Q: How does a binder grip a site that combines a partly greasy helix with an acidic strand and loop? The target is a copper chaperone from Sinomicrobium, possibly just one domain, and the binder is a nanobody.

Target: MKKEIPAIVEIFRTDITDPVRADICALVLSRHFPHAGIDFDLEDTDHILRIEDSDIDPEGIISVLKSMGITGDLL

Starting nanobody: EVQLAESGGGLVEPGGSLRLSCAASGRVIGVRIMGWGRQAPGKQRELVATIDPDGSTEYVDSVKGRFTISRDNAKNTVYLQMNSLKPEDTAVYYCNAVVSLGGGWHRPSWGQGTQVTVSS

The predicted pose of the binder on its target:
């Protein structure tokens, strides 16, 4: 029997409404968290950021967002 | 998944020029922003230049006036023309892109990197 290392998924609400800013934000996050899966959904009313990794630091993600003038809240 | 393939790196003397290319391929609905980052030895990766689908560009201050980013939307290819190269431009240069996956989802991707060395 093999044990998998669990992946953690965290969902953040953001205030990003500009697709170009979302694209740049995604690139910046991927630079800071190079092993993370990063997806944005701007069509959702909560402007969802989805992060998937084996270990996630929500405060670190919120800090990177804040450095770009973006408010992020963990859901 | 999208594949990003860089080319054009190499060794060049200070003041020289190089042109980098990167093509995006794979299952994508559309390619949005494209660009270049670089990572110098012992430093963190930095964004160097970006170009959006309508051709609007941004550059890090240290390369303004020396580097020019361009794209060919029909080929999903981005280029970086690097002129007046300096030793501090020495780095691995990474292509990047944000792609549309459908349903409003956007995903960033980075290439494998190409080495640029500026040395006398």
């Amino acid at each position: 029997m093999k044990k998998e290392i669990p992946a953690i998924v965290e969902i953040f609400r953001t205030d990003i409404t500009d697709p170009v800013r979302a694209d740049i934000c995604a690139l910046v996050l991927s630079r800071h968290f190079p092993h993370a899966g990063i997806d944005f959904d701007l069509e959702d009313t909560d402007h969802i950021l989805r992060i998937e990794d084996s270990d996630i630091d929500p405060e670190g993600i919120i800090s990177v967002l804040k450095s770009m003038g973006i408010t992020g809240d963990l859901l | 998944e999208v594949q990003l393939a860089e080319s054009g790196g190499g060794l060049v003397e200070p003041g020289g020029s190089l042109r980098l290319s990167c093509a995006a391929s794979g299952r994508v609905i559309g390619v949005r922003i494209m660009g270049w980052g670089r990572q110098a030895p012992g430093k963190q990766r930095e964004l160097v230049a970006t170009i959006d689908p309508d051709g609007s560009t941004e550059y890090v201050d240290s390369v303004k006036g020396r580097f020019t980013i361009s794209r060919d939307n029909a080929k999903n290819t981005v280029y970086l023309q690097m002129n007046s190269l300096k030793p501090e431009d020495t780095a691995v240069y990474y292509c990047n892109a944000v792609v549309s996956l459908g349903g409003g989802w956007h995903r960033p991707s980075w290439g494998q990197g190409t080495q640029v060395t500026v040395s006398s």

A: It has to cover nonpolar surface while satisfying charged and polar groups. Every structure and binding outcome here is computed, not measured. Numbering is sequential along each chain, rather than by an antibody scheme. Each design modifies the template, meaning the best nanobody so far. Substituted residues are always the binder's, and their contact partners are the target's.

Q: Does aspartate 52 to tryptophan, in CDR2, gain or lose affinity?

A: Neither; predicted affinity is about conserved. Asp52 only grazes the target's Val20, whereas tryptophan packs against Val20 and Ile24. The extra contact brings no clear benefit, so the template stays.

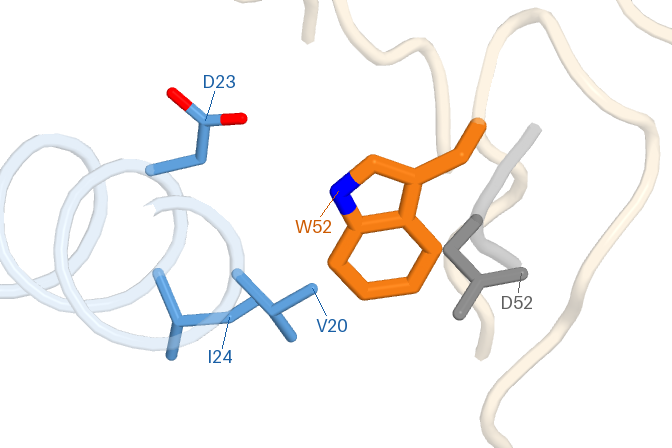
Aspartate 52 to tryptophan near Val20, Asp23 and Ile24, with the old side chain gray, the new one orange and target residues blue. Dashes in these pictures mark polar contacts in a single prediction; the discussion ignores those that don't recur across predictions.

Q: Would valine 98 to arginine, arginine 107 to histidine and serine 109 to aspartate, all in CDR3, be a step backward?

A: Yes, predicted binding worsens sharply, with no reliable pose. In the template, Val98 packs against Asp23 and Leu27, Arg107 forms a salt bridge with Asp39, and Ser109 brushes Leu27. Losing that bridge or placing charges beside leucine could be responsible.

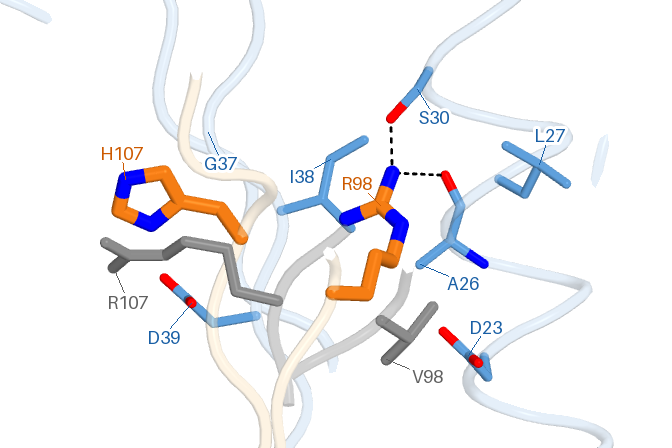
Valine 98 to arginine and arginine 107 to histidine, with target Asp23, Leu27 and Asp39.

Q: What happens with arginine 32 to isoleucine in CDR1 and proline 108 to valine in CDR3?

A: Predicted affinity falls, and the pose is uncertain. Arg32 makes a salt bridge with Asp23 and a hydrogen bond to Pro19's backbone, both impossible for isoleucine's side chain. Pro108 rests on Ala26, Leu27, Ser30 and Ile38. Either substitution might contribute.

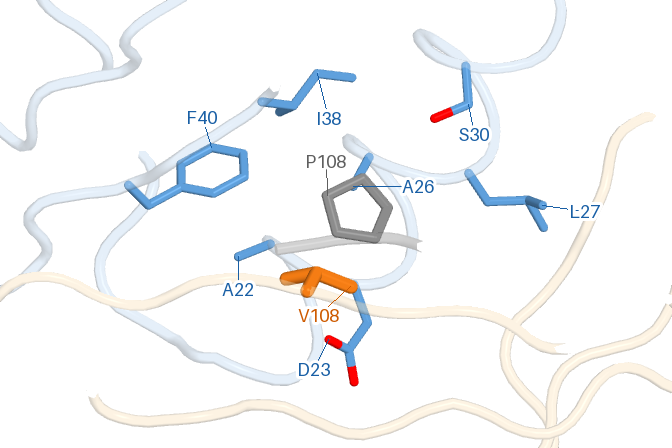
Proline 108 to valine, with target Ala26, Leu27, Ser30 and Ile38.

Q: Does combining arginine 32 to lysine, histidine 106 to threonine and proline 108 to leucine gain or lose affinity?

A: It gains predicted affinity and becomes the template. Lys32 keeps the Asp23 salt bridge but not the Pro19 bond. Thr106 gives up histidine's hydrogen bond to Asp23 while retaining backbone pairing with Phe40. Leu108 packs on Ala26 and Leu27 and adds a backbone hydrogen bond with Ile38, plausibly because it has the amide hydrogen that proline lacks. No substitution can be credited alone.

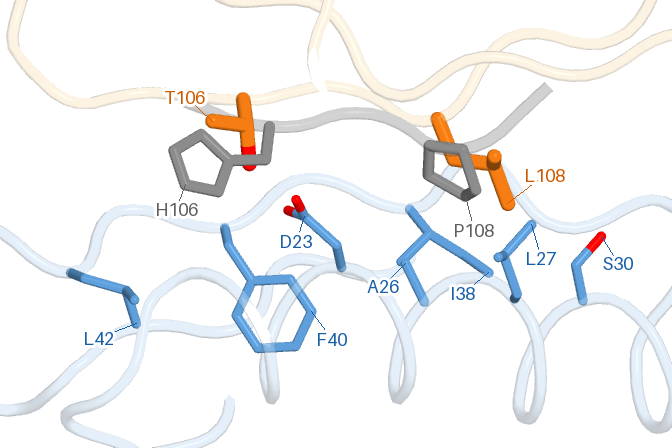
Proline 108 to leucine and histidine 106 to threonine, with target Leu27, Ile38 and Phe40.

Q: Would threonine 106 to glycine with leucine 108 to proline be a step backward?

A: Yes, binding is predicted to worsen. Gly106 still pairs with Phe40, but Pro108 loses the Ile38 backbone bond, despite packing against Ser30 and Ile38 again. That bond may matter, although glycine could also loosen the loop.

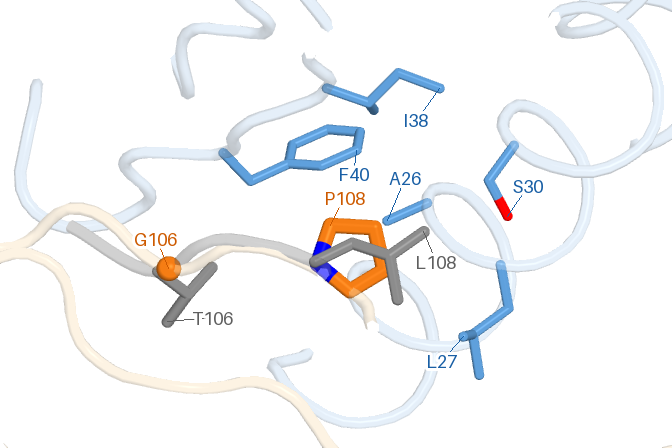
Leucine 108 to proline and threonine 106 to glycine, with target Leu27, Ile38 and Phe40.

Q: What happens to affinity with valine 98 to isoleucine?

A: It is predicted to rise, and Ile98 is carried forward. Both side chains pack on Asp23, so the contacts don't explain the gain. The extra carbon may simply fill the space better.

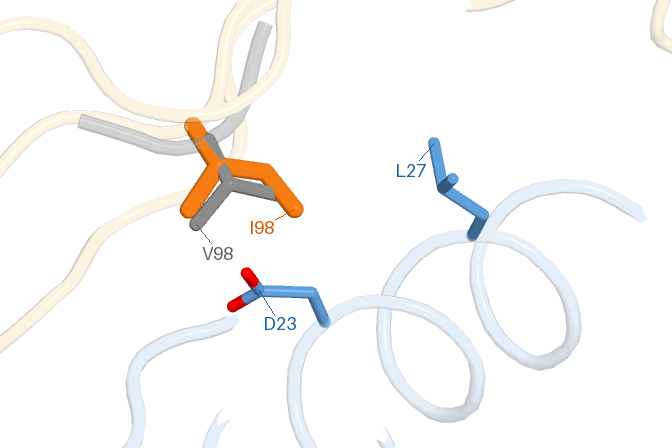
Valine 98 to isoleucine, with target Asp23 and Leu27.

Q: Does isoleucine 33 to histidine, in CDR1, gain or lose affinity?

A: It loses heavily in the prediction, leaving no dependable pose. Ile33 packs against Asp23 on the target's helix, where a flat, polar ring may fit poorly.

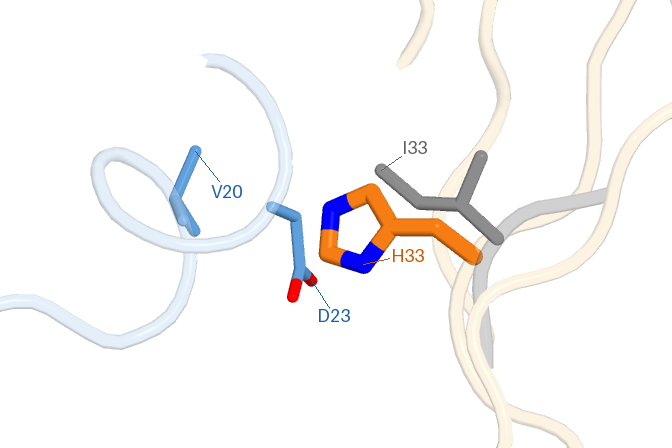
Isoleucine 33 to histidine, with target Val20 and Asp23.

Q: Would isoleucine 98 to phenylalanine with arginine 107 to serine be a step backward?

A: Yes, a large predicted one, without a trustworthy pose. Phenylalanine may be too bulky where Ile98 meets Asp23, and serine cannot replace Arg107's salt bridge with Asp39.

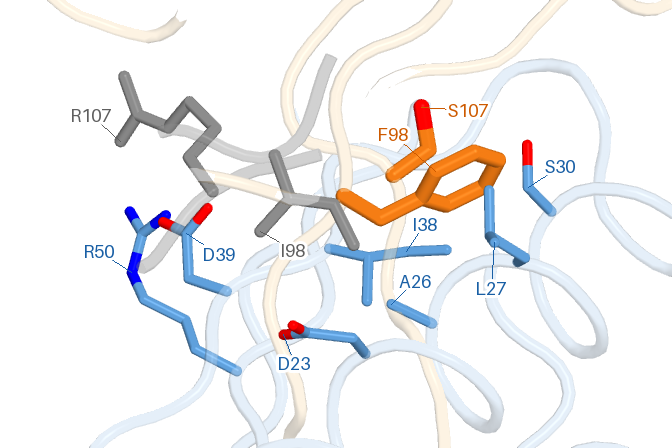
Arginine 107 to serine and isoleucine 98 to phenylalanine, overlaid on the template's pose near Asp23, Asp39 and Arg50.

Q: What happens with isoleucine 33 to aspartate and, in CDR3, asparagine 96 to tryptophan?

A: Predicted affinity falls steeply, and the binder's placement is unclear. Aspartate would put negative charge where Ile33 touches the target's Asp23. Tryptophan might also crowd Leu27, which Asn96 only skims.

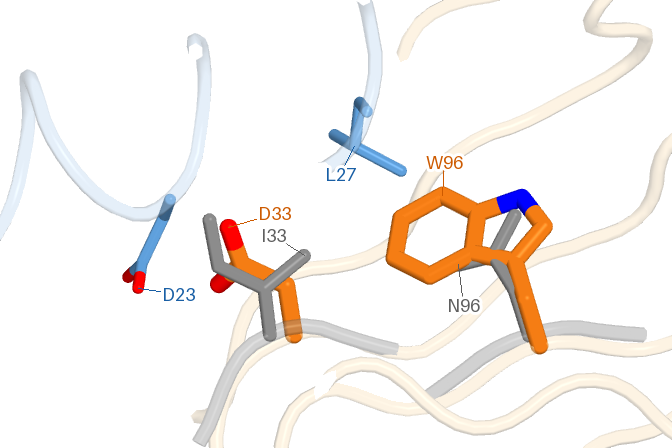
Isoleucine 33 to aspartate and asparagine 96 to tryptophan, with target Asp23 and Leu27.

Q: Do isoleucine 98 to serine, glycine 104 to asparagine and leucine 108 to glutamine together gain or lose affinity?

A: They lose much predicted affinity, and no convincing pose emerges. Polar groups replace Ile98 against Asp23 and Leu108 against Ala26 and Leu27, probably weakening the helix packing. Asparagine also adds bulk where Gly104 skirts the target from Phe40 to Glu43.

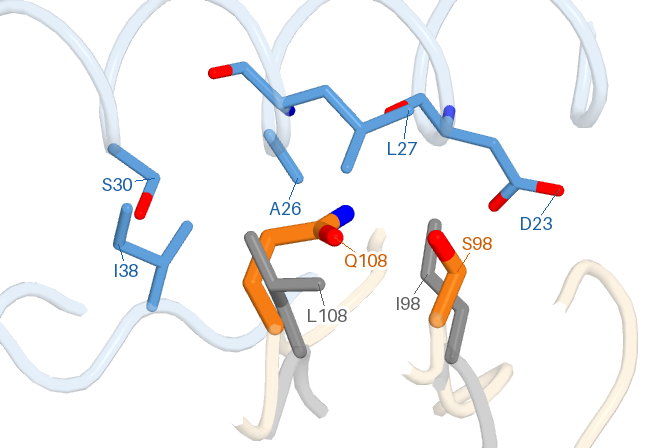
Leucine 108 to glutamine and isoleucine 98 to serine, overlaid on the template's pose near Asp23, Ala26 and Leu27.

Q: Would lysine 32 to leucine be a step backward?

A: Yes, modelled binding worsens greatly, with no reliable pose. Leucine cannot form Lys32's salt bridge with Asp23. This lone substitution suggests that the positive charge matters, consistent with the earlier isoleucine design.

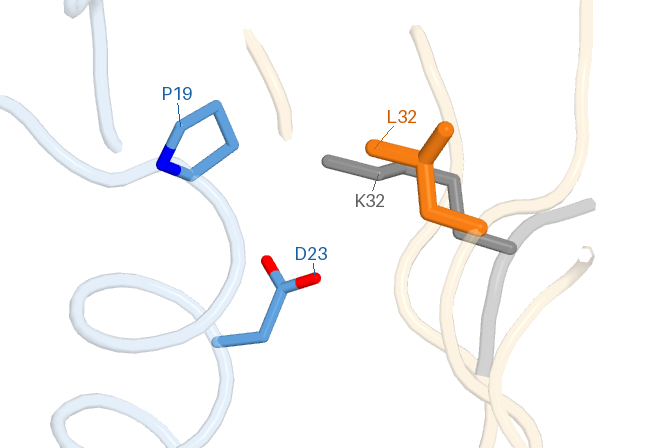
Lysine 32 to leucine, with target Pro19 and Asp23.

Q: What happens with glycine 104 to tyrosine and threonine 106 to valine?

A: Computed affinity drops sharply, and the pose is unresolved. Tyrosine may not fit where Gly104 passes the target's strand and loop. Valine could in principle keep Thr106's backbone bond with Phe40, but lacks its hydroxyl.

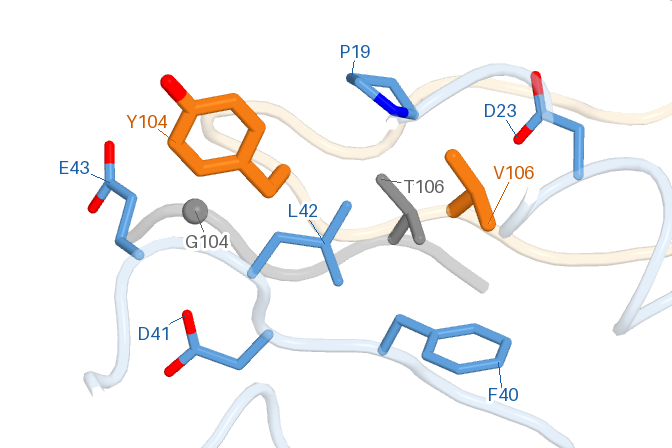
Glycine 104 to tyrosine and threonine 106 to valine, with target Phe40, Asp41, Leu42 and Glu43.

Q: Does tryptophan 105 to tyrosine, in CDR3, gain or lose affinity?

A: It gains in the prediction, giving a new template. Trp105 packs against Asp39, Phe40, Asp41, Ile48 and Arg50. Tyrosine keeps only the aspartates but hydrogen-bonds to Asp39, so polar matching may outweigh breadth of contact. Elsewhere, the binder's Ile33 shifts from Asp23 to Leu27, its Ile98 reaches Leu27, and its Trp110 loses a hydrogen bond to Ser30.

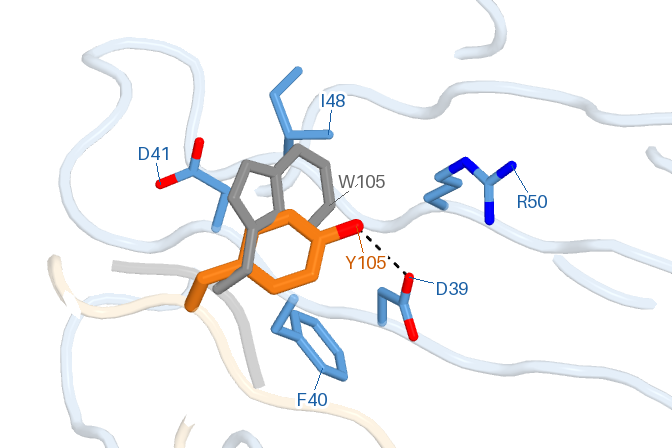
Tryptophan 105 to tyrosine, with target Asp39, Asp41 and Arg50.

Q: Would glycine 102 to serine with glycine 103 to arginine be a step backward?

A: No, a predicted step forward, and both are kept. Gly103 hardly reaches Asp41 and Glu43, whereas Arg103 packs on Glu43 and forms a salt bridge with it. That is the likelier cause, since position 102 makes no steady contact before or after.

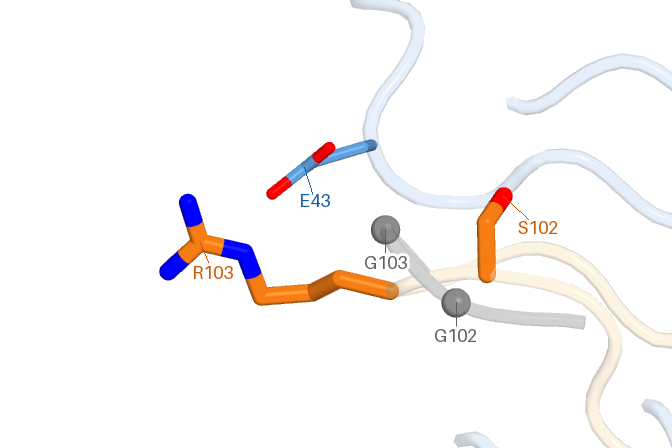
Glycine 103 to arginine and glycine 102 to serine, with target Glu43.

Q: What happens when isoleucine 33, glycine 104 and threonine 106 all go to valine?

A: Predicted affinity falls a long way, with no credible pose. Shortening Ile33 may weaken its Leu27 packing. Gly104 now makes a backbone hydrogen bond with Leu42, beside Thr106's with Phe40, and a branched residue at 104 might distort this pairing.

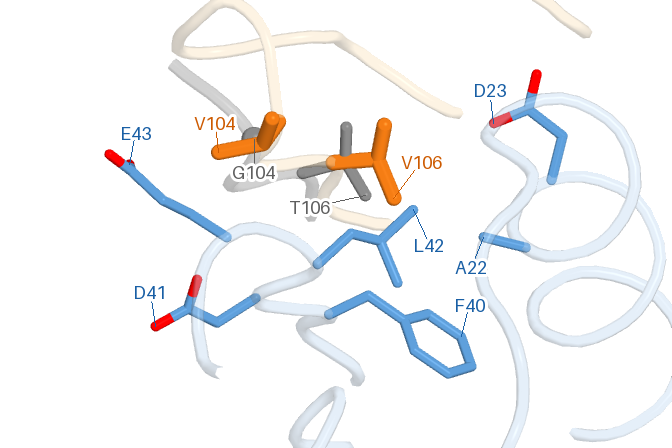
Glycine 104 to valine and threonine 106 to valine, with target Phe40 and Leu42.

Q: Does arginine 107 to glycine gain or lose affinity?

A: It suffers a large predicted loss, and the pose becomes uncertain. Arg107 packs on Asp39 and forms a salt bridge with it, apparently worthwhile despite the like charge of the target's nearby Arg50. Glycine removes both contacts and adds flexibility.

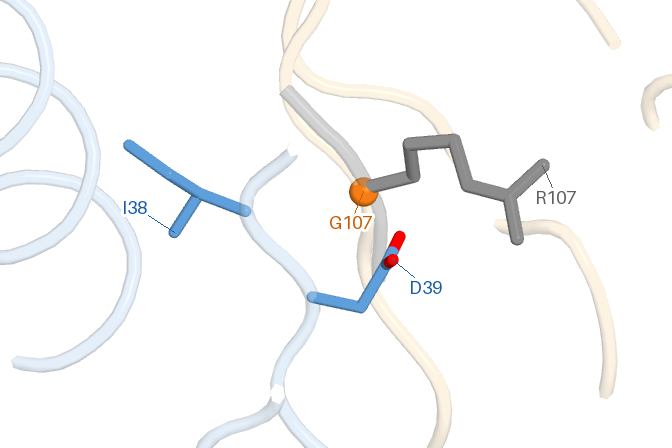
Arginine 107 to glycine, with target Ile38 and Asp39.

Q: Would glutamate 58 to arginine in CDR2, with serine 100 to leucine in CDR3, be a step backward?

A: No, the prediction is a step forward, and both are kept. Neither position steadily touches the target before or after, and the binder's Leu108 loses a Ser30 contact, so the contacts leave this gain unexplained.

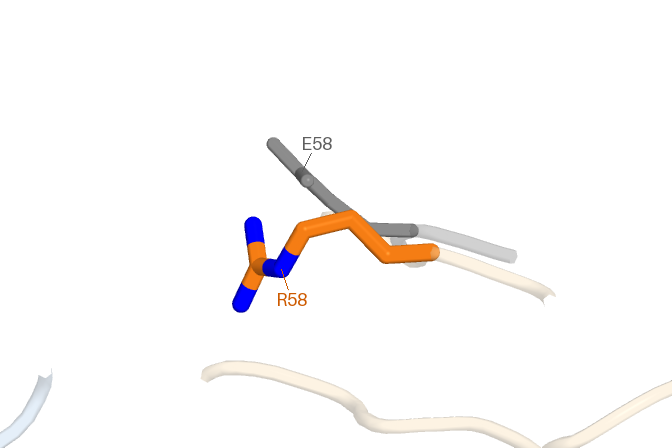
Glutamate 58 to arginine, with no target residue close enough to draw.

Q: Which design is best overall?

A: That last one, predicted to bind far better than the start, with a confidently modelled interface.

Final nanobody: EVQLAESGGGLVEPGGSLRLSCAASGRVIGVKIMGWGRQAPGKQRELVATIDPDGSTRYVDSVKGRFTISRDNAKNTVYLQMNSLKPEDTAVYYCNAIVLLSRGYTRLSWGQGTQVTVSS

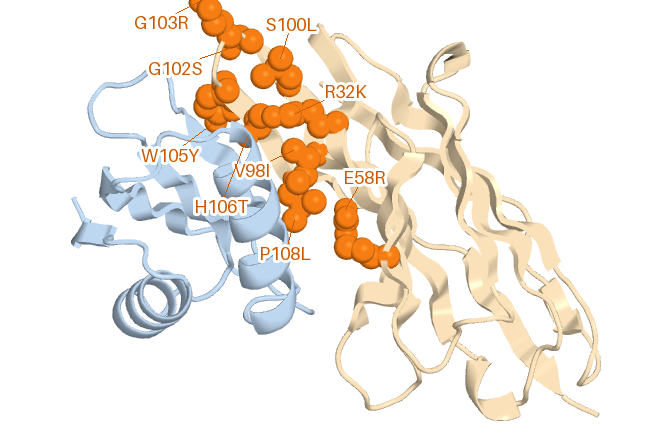
The final complex, with the target pale blue, the binder pale orange and side chains that differ from the start as orange spheres.

Q: What does this target want from a binder?

A: The predictions favor positive side chains facing its carboxylates: Lys32 for Asp23, Arg107 for Asp39 and probably Arg103 for Glu43. They favor aliphatic Ile33, Ile98 and Leu108 around the target's Leu27, and Tyr105 hydrogen-bonding to Asp39. The binder's Gly104, Thr106 and Leu108 pair backbone to backbone with Leu42, Phe40 and Ile38.

They argue against removing the charge at 32 or 107, or placing histidine at 33. More tentatively, because these substitutions come in combinations, avoid aspartate at 33, polar or aromatic residues at 98, side chains at 104, valine at 106 and proline at 108.